Researcher: The target is the bacterial plasmid maintenance system killer protein: MEIEFGSRDLVRCYEDSREATRRWGKEVAERYVERIELIYRAKTVNELFLISSLRLHPLRGGRRGQLSITLRGRWRLIVSVPEGAERVRVDEVSNHYDD

The starting minibinder is: QESERKRREALRLLEEDKDLKFYEGGMIETSDGTIILFDVSDDYVWFQIFDRNGRSTAVEMPLSSVPPEIAEKIREAREAQ

Modelled complex:
Amino acid sequence: MEIEFGSRDLVRCYEDSREATRRWGKEVAERYVERIELIYRAKTVNELFLISSLRLHPLRGGRRGQLSITLRGRWRLIVSVPEGAERVRVDEVSNHYDD
Amino acid sequence: QESERKRREALRLLEEDKDLKFYEGGMIETSDGTIILFDVSDDYVWFQIFDRNGRSTAVEMPLSSVPPEIAEKIREAREAQ
């Protein structure tokens, strides 16, 4: 499945594990790369909902339209699927969300 | 026109499937693998629907237009948060 990255930093963190490790620590960085690889391999976003370890679920209110994927501990990978699109946008990696 | 078609399509999915699965966090799965995400604000519900090809569609409608059993489950999910 195609992926659009919301920033250059998110691309760098996928392509260079040292950059991701510097930003988020080794465990979160490894999970980020694993999650991106899973998205690339999936045919549709629907397949991601079937993977229980992702705990893929919608965010509410002002985050409506965004989805949360578990990385490690409180760390989440935030993604979206624009209306009419068949691709995932990687929006953010954050530890600020209780979901 | 477009909004009305989307609304009718969403209601058809909810009314015709007898085996809807509700998940914590605002998700419904149909028997054929369609995923429906929802959020409630005031008397309205917002749906984001992923068809079997993964194409996303979004629609908002009055909660009163949703089948009563489904509307009750949606309200319950909102209260649990």
């Amino acid at each position: 499945m195609e992926i659009e990255f919301g920033s250059r930093d998110l691309v760098r963190c996928y392509e260079d594990s040292r950059e991701a490790t510097r930003r988020w620590g080794k465990e979160v960085a490894e999970r980020y790369v694993e999650r991106i690889e899973l998205i690339y391999r999936a045919k549709t976003v629907n397949e991601l909902f079937l993977i229980s370890s992702l705990r893929l679920h919608p965010l509410r209110g002002g985050r409506r339209g965004q989805l949360s994927i578990t990385l490690r501990g409180r760390w989440r990978l935030i993604v979206s699927v624009p209306e009419g699109a068949e691709r995932v946008r990687v929006d953010e990696v954050s530890n600020h969300y209780d979901d | 026109q477009e909004s009305e078609r989307k609304r009718r399509e969403a209601l058809r999915l909810l009314e015709e499937d007898k085996d809807l699965k509700f998940y914590e966090g605002g998700m419904i799965e149909t028997s054929d693998g369609t995923i429906i995400l929802f959020d409630v604000s005031d008397d309205y519900v917002w749906f984001q629907i992923f068809d079997r090809n993964g194409r996303s569609t979004a629609v908002e409608m009055p909660l009163s237009s949703v089948p009563p059993e489904i509307a009750e489950k949606i309200r319950e999910a909102r209260e649990a948060q």

Modeller: Every structure and outcome here is a computed prediction, with no assay behind it.

Researcher: What happens with p.Leu37Gln + p.Asp39Val? The binder's Leu37 rests on the target's Phe49 and Pro58. Its Asp39 forms salt bridges with the target's Arg60 and Arg64 and hydrogen-bonds to the Gly61 backbone.

Modeller: The pair is predicted to be strongly deleterious, and no reliable pose emerges. Putting an amide against nonpolar residues and removing the arginines' charge partner could each contribute.

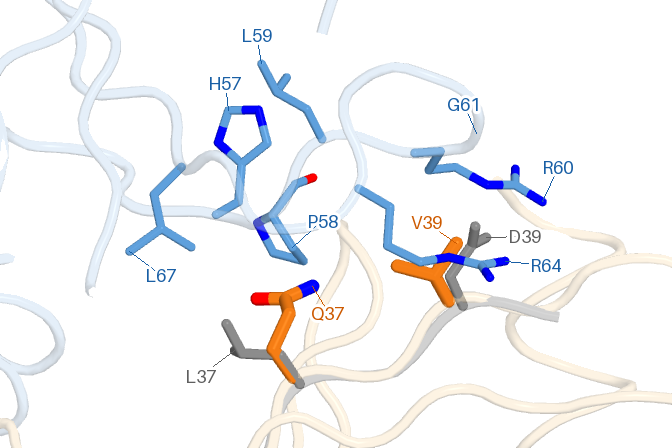
Swaps p.Leu37Gln + p.Asp39Val, overlaid on the earlier pose near target Pro58, Arg60 and Arg64, with old side chains gray, new ones orange and target residues blue. Only one of the repeated predictions is pictured each time, with dashes for its possible hydrogen bonds; a bond that most other predictions lack is treated as absent in the text.

Researcher: And p.Trp46Tyr + p.Arg52Gly? Trp46 lies against the target's Arg64 and Gly65, while Arg52 only grazes its Thr44 and Asn46.

Modeller: This variant is much less likely to bind, by the model. Tyr46 reaches only Arg64, and the binder's Asp39 loses its salt bridge to target Arg60. The smaller ring may cover too little, or glycine may loosen the binder's loop.

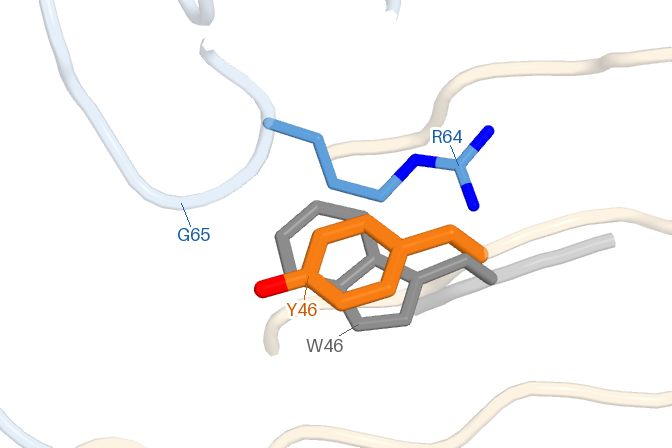
Swap p.Trp46Tyr beside target Arg64 and Gly65.

Researcher: What about p.Gln48Thr + p.Arg55Leu? Gln48 hydrogen-bonds to the target's Val81 backbone. Arg55 does likewise with its Gly84 and pairs with its Glu86.

Modeller: The calculation heavily disfavors it and gives no dependable pose. Both replacements are shorter and probably cannot reproduce those polar contacts.

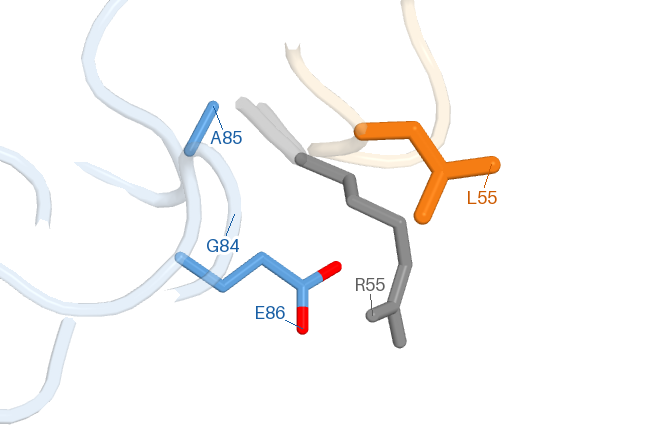
Swap p.Arg55Leu near target Gly84, Ala85 and Glu86.

Researcher: How does p.Leu37Ala + p.Arg52Pro fare? Leu37 meets the target's Phe49 and Pro58, and Arg52 skims its Thr44 and Asn46.

Modeller: It outperforms the start in silico and becomes the best design so far. Ala37 keeps only Pro58, which the binder's Met27 now also reaches, and Pro52 stays peripheral. A smaller residue may let the sheet settle closer, or proline may stiffen the loop.

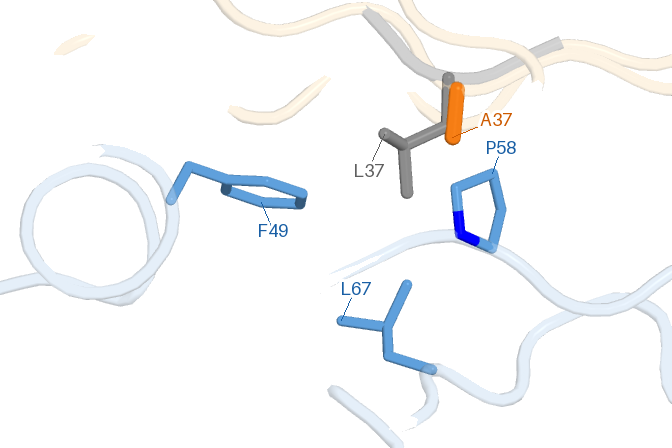
Swap p.Leu37Ala facing target Phe49, Pro58 and Leu67.

Researcher: On that background, what of p.Met27Trp + p.Ser56Met? Met27 touches the target's Phe49 and Pro58. Ser56 hydrogen-bonds to the backbone at its Val81 and Gly84.

Modeller: This is expected to be a much stronger binder, so both swaps join the best design so far. Trp27 covers the target's Phe49 and Leu50. Met56 lies on its Val81 and Glu83, with backbone bonds to Gly84 and Ala85. The binder's Gln48 trades its Val81 bond for contact with target Gly65. Burying more nonpolar surface plausibly helps, though neither swap can claim the credit alone.

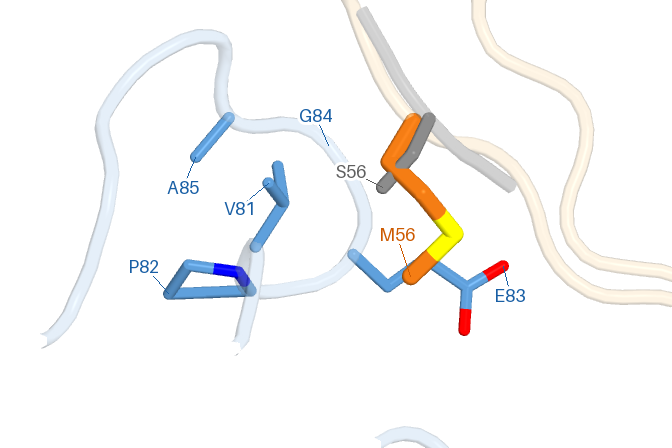
Swap p.Ser56Met along the target loop from Val81 to Ala85.

Researcher: And p.Arg55Met + p.Met56Ile? Arg55 bonds to the target's Gly84 backbone and leans on its Glu86, while Met56 runs along Val81 to Ala85.

Modeller: That underperforms the best design so far in silico. Met55 touches Gly84 without the hydrogen bond, and Ile56 gains Glu86 but loses the backbone bond to Ala85. This target loop seems to reward hydrogen bonding as well as packing.

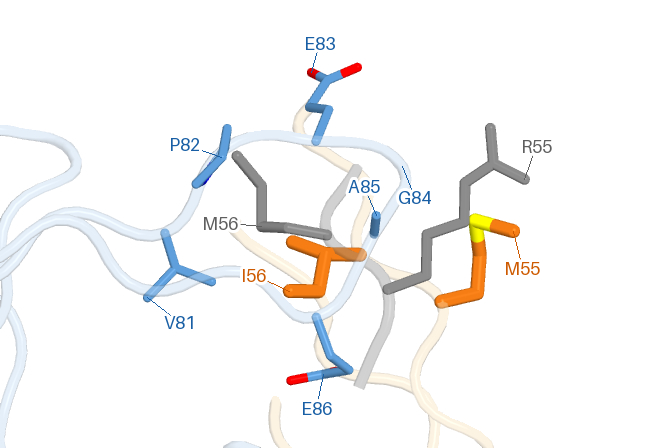
Swaps p.Arg55Met + p.Met56Ile beside target residues Val81 to Glu86.

Researcher: What does p.Ala37Glu + p.Asn53Phe do? Ala37 sits on the target's Pro58, and Asn53 hardly reaches its Thr44 and Glu86.

Modeller: It is predicted to be highly deleterious. Glu37 still meets Pro58, and Phe53 remains marginal. The contacts change little, but burying a charge in a nonpolar spot could be costly.

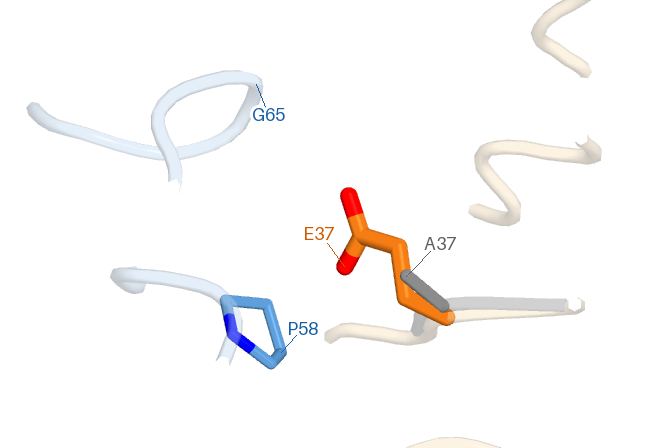
Swap p.Ala37Glu near target Pro58 and Gly65.

Researcher: And p.Ala37Phe + p.Gly54His? Besides Ala37 on the target's Pro58, this involves Gly54, which lightly borders several target residues, including Val45, Asn46 and Val81.

Modeller: The model makes it far less likely to bind. Phe37 reaches the target's Phe49, Pro58 and Leu67, but His54 only brushes Glu86, and the binder's Trp27, Ile35 and Gln48 all lose contacts. Bulk at either site may wedge the surfaces apart.

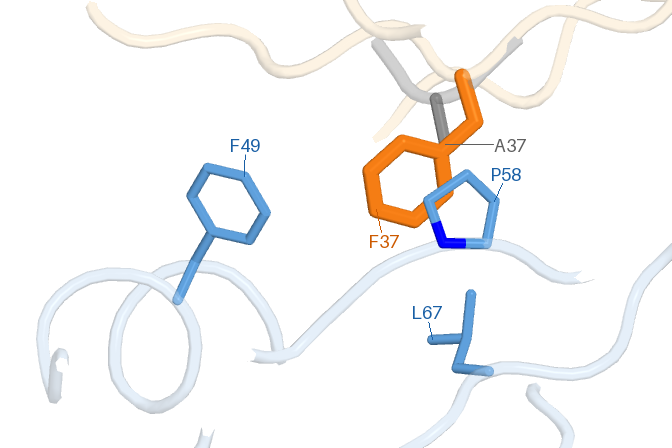
Swap p.Ala37Phe among target Phe49, Pro58 and Leu67.

Researcher: What about p.Asp51Gln + p.Glu60Arg? Asp51 makes a backbone hydrogen bond with the target's Asn46, and Glu60 forms a salt bridge with its Arg64.

Modeller: A weaker binder is expected. Gln51 scarcely meets Asn46, and the binder's new Arg60 finds no lasting partner. Reversing a charge beside the target's Arg64 may cause repulsion, adding to the lost bond.

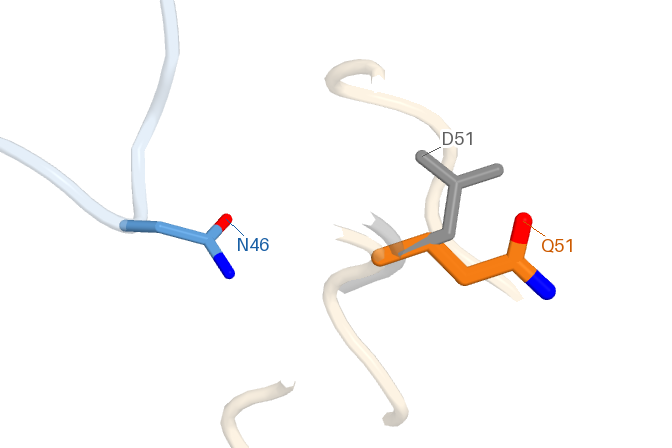
Swap p.Asp51Gln beside target Asn46.

Researcher: How about p.Trp46Glu + p.Arg55Ser? Trp46 covers the target's Arg64 and Gly65, and Arg55 engages its Gly84 and Glu86.

Modeller: The calculation disfavors it. Glu46 gains a salt bridge with Arg64 but leaves Gly65, and Ser55 only grazes Gly84. The binder's Asp39 also loses contacts. The new charge pair apparently cannot repay what the larger side chains supplied.

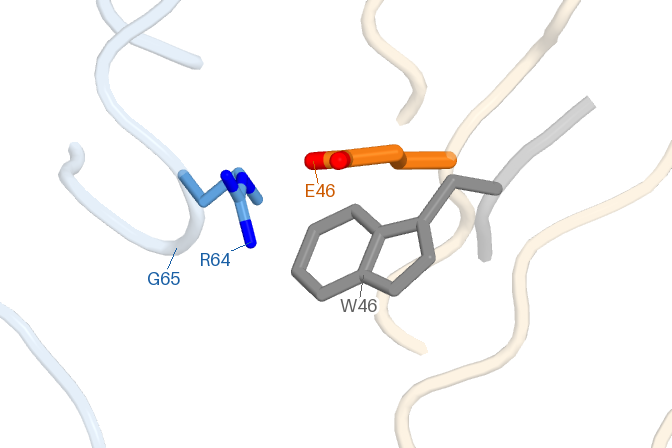
Swap p.Trp46Glu beside target Arg64 and Gly65.

Researcher: And p.Gly25Asp + p.Phe50Leu? Gly25 is just within reach of the target's His57 and Pro58. Phe50 nestles among its Val45, Phe49 and Val81, with a backbone bond to Asn46.

Modeller: This is predicted to be neutral, so it is not carried forward. The binder's Leu50 keeps the same partners, and Asp25 touches target His57. Position 50 seems to need a hydrophobic group, but not necessarily a ring.

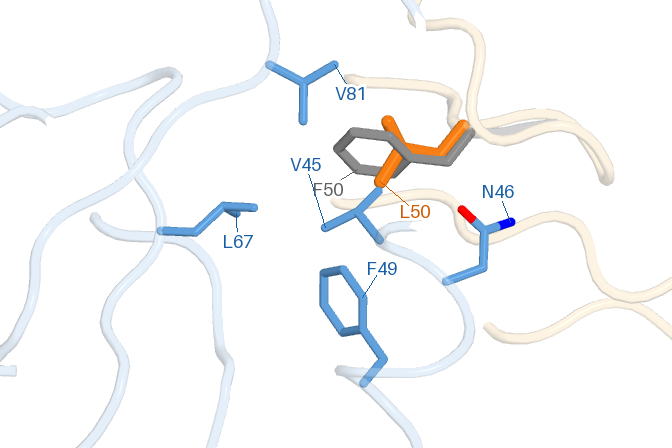
Swap p.Phe50Leu among target Val45, Asn46, Phe49 and Val81.

Researcher: What of p.Phe38Leu + p.Asp39Lys? Phe38 hardly contacts the target's Pro58. Asp39 lies against its Arg60, bonds to the Gly61 backbone and pairs with Arg64.

Modeller: It underperforms by a wide margin in silico. Leu38 stays marginal, while Lys39 only skirts the target's loop. Lysine cannot accept the backbone hydrogen bond, and the arginines probably repel it.

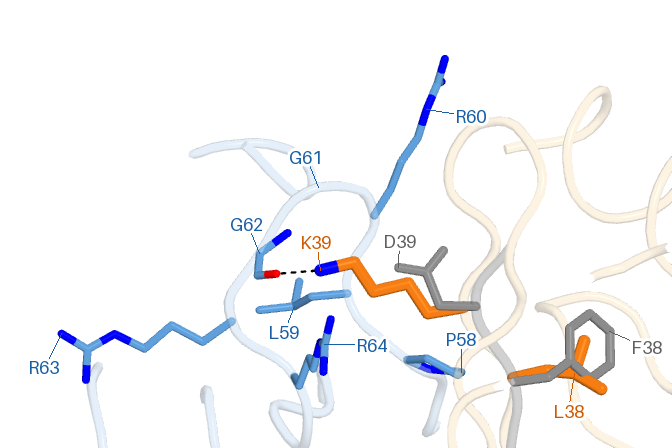
Swaps p.Phe38Leu + p.Asp39Lys along the target loop from Pro58 to Arg64.

Researcher: And p.Ile35Glu + p.Gln48Glu? Ile35 rests against the target's Asn46 and Phe49, and Gln48 against its Gly65.

Modeller: The pair is strongly disfavored by the calculation, with no trustworthy pose. Carboxylates are costly to strip of water, and these contacts offer no positive charge in return.

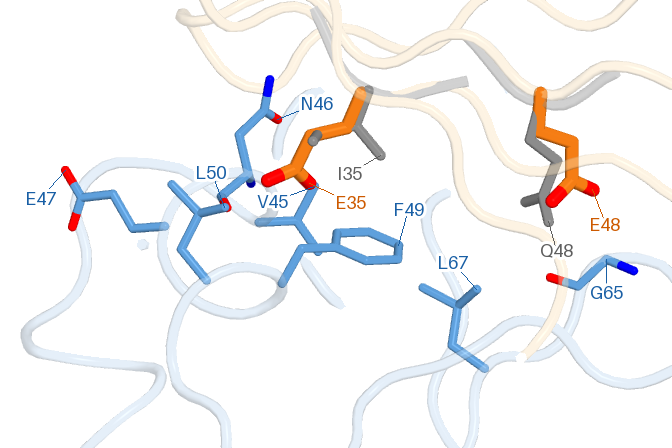
Swaps p.Ile35Glu + p.Gln48Glu overlaid on the earlier pose near target Asn46, Phe49 and Gly65.

Researcher: What about p.Asp39Tyr + p.Gln81Trp? Asp39 engages the target's Arg60, Gly61 and Arg64, while the binder's terminal Gln81 only brushes that Arg60.

Modeller: A far weaker binder is expected, and its placement is uncertain. Like valine and lysine, tyrosine removes the negative charge at 39, a likely shared cause, although each came with another swap.

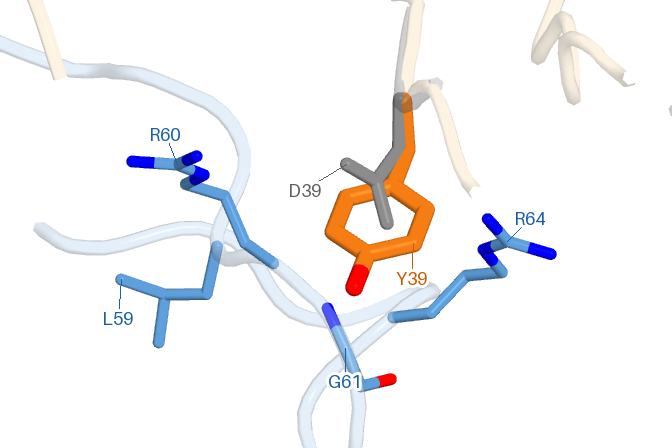
Swap p.Asp39Tyr overlaid on the earlier pose near target Arg60, Gly61 and Arg64.

Researcher: How does p.Trp27Leu + p.Ala58Val do? Trp27 spans the target's Phe49 and Leu50, and Ala58 makes a backbone bond with its Glu83.

Modeller: It is less likely to bind, by the model. Leu27 keeps Phe49 but exchanges the target's Leu50 for His57 and Pro58. Val58 retains its bond, while the binder's Arg55 loses its bond to target Gly84. Either swap might shift the fit.

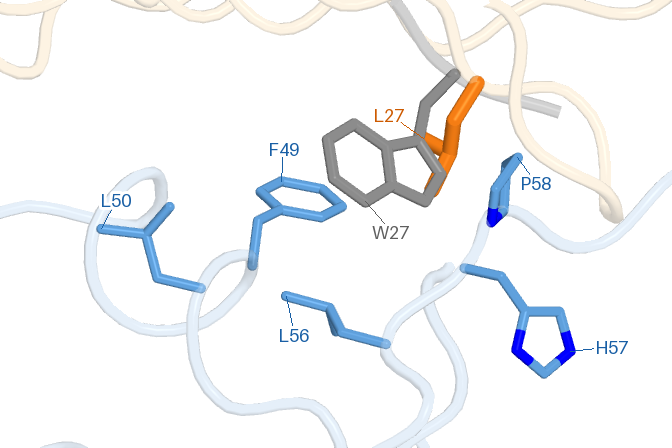
Swap p.Trp27Leu near target Phe49, Leu50, His57 and Pro58.

Researcher: And p.Ile35Val + p.Arg78Tyr? Ile35 touches the target's Asn46 and Phe49. Arg78 lies against its Arg60, despite their like charges.

Modeller: The calculation shows no real preference, so neither swap is kept. Val35 holds the same contacts, and Tyr78 stays on Arg60, adding a backbone hydrogen bond. Removing that charge clash brings no evident net gain.

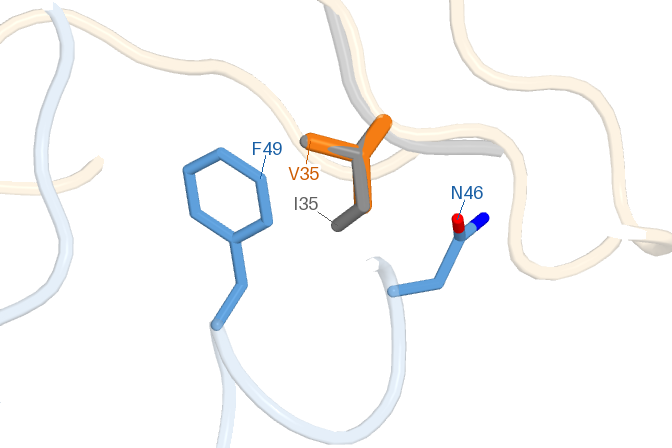
Swap p.Ile35Val against target Asn46 and Phe49.

Researcher: What about p.Trp27Ile + p.Gly33Gln? Trp27 lies over the target's Phe49 and Leu50, and Gly33 has a backbone bond with its Asn46.

Modeller: It performs about level in silico and is not adopted. Ile27 contacts the target's Phe49 and His57, and Gln33 keeps the bond. The binder's Glu60 loses its salt bridge, while Val40 gains a backbone bond with target Arg60. Tryptophan thus seems replaceable, though the contacts do not clearly explain why this variant fares better than the Leu27 one.

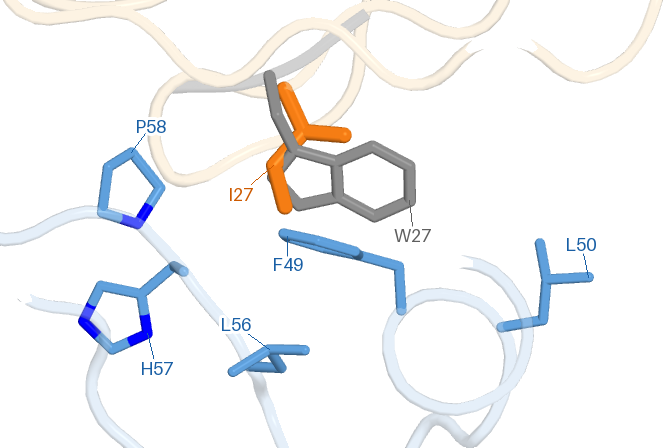
Swap p.Trp27Ile near target Phe49, Leu50 and His57.

Researcher: Which design comes out best overall?

Modeller: The one with p.Met27Trp + p.Leu37Ala + p.Arg52Pro + p.Ser56Met, which is predicted to bind far better than the start, with a confidently modelled interface: QESERKRREALRLLEEDKDLKFYEGGWIETSDGTIIAFDVSDDYVWFQIFDPNGRMTAVEMPLSSVPPEIAEKIREAREAQ

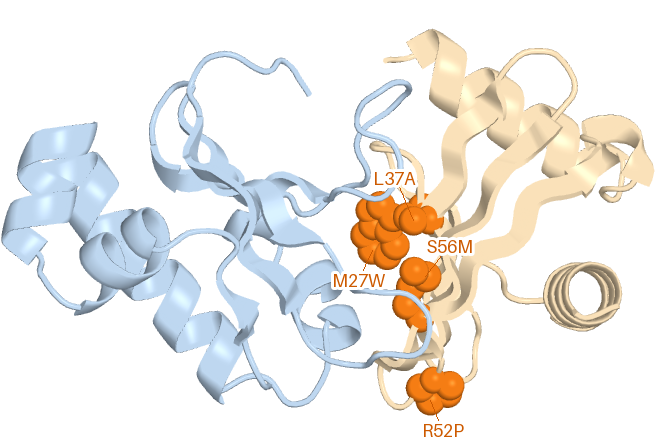
The final complex, with the target pale blue, the binder pale orange and the changed side chains as orange spheres.

Researcher: What does this target want from a binder?

Modeller: The predictions favor nonpolar side chains at binder positions 27, 35 and 50 around the target's Phe49, a small residue at 37 against its Pro58, and backbone bonds to its Asn46. At the target's Arg60 to Gly65 loop, they favor the binder's acidic Asp39 and broad Trp46, and perhaps Glu60. Along its Val81 to Glu86 loop, they favor hydrogen bonding from Arg55 and packing from Met56, with the backbone bonds intact.

They disfavor losing the acid at binder position 39, placing acids at 35, 37 or 48, and adding bulk at 37 or 54. Because the swaps came in pairs, each preference is an inference.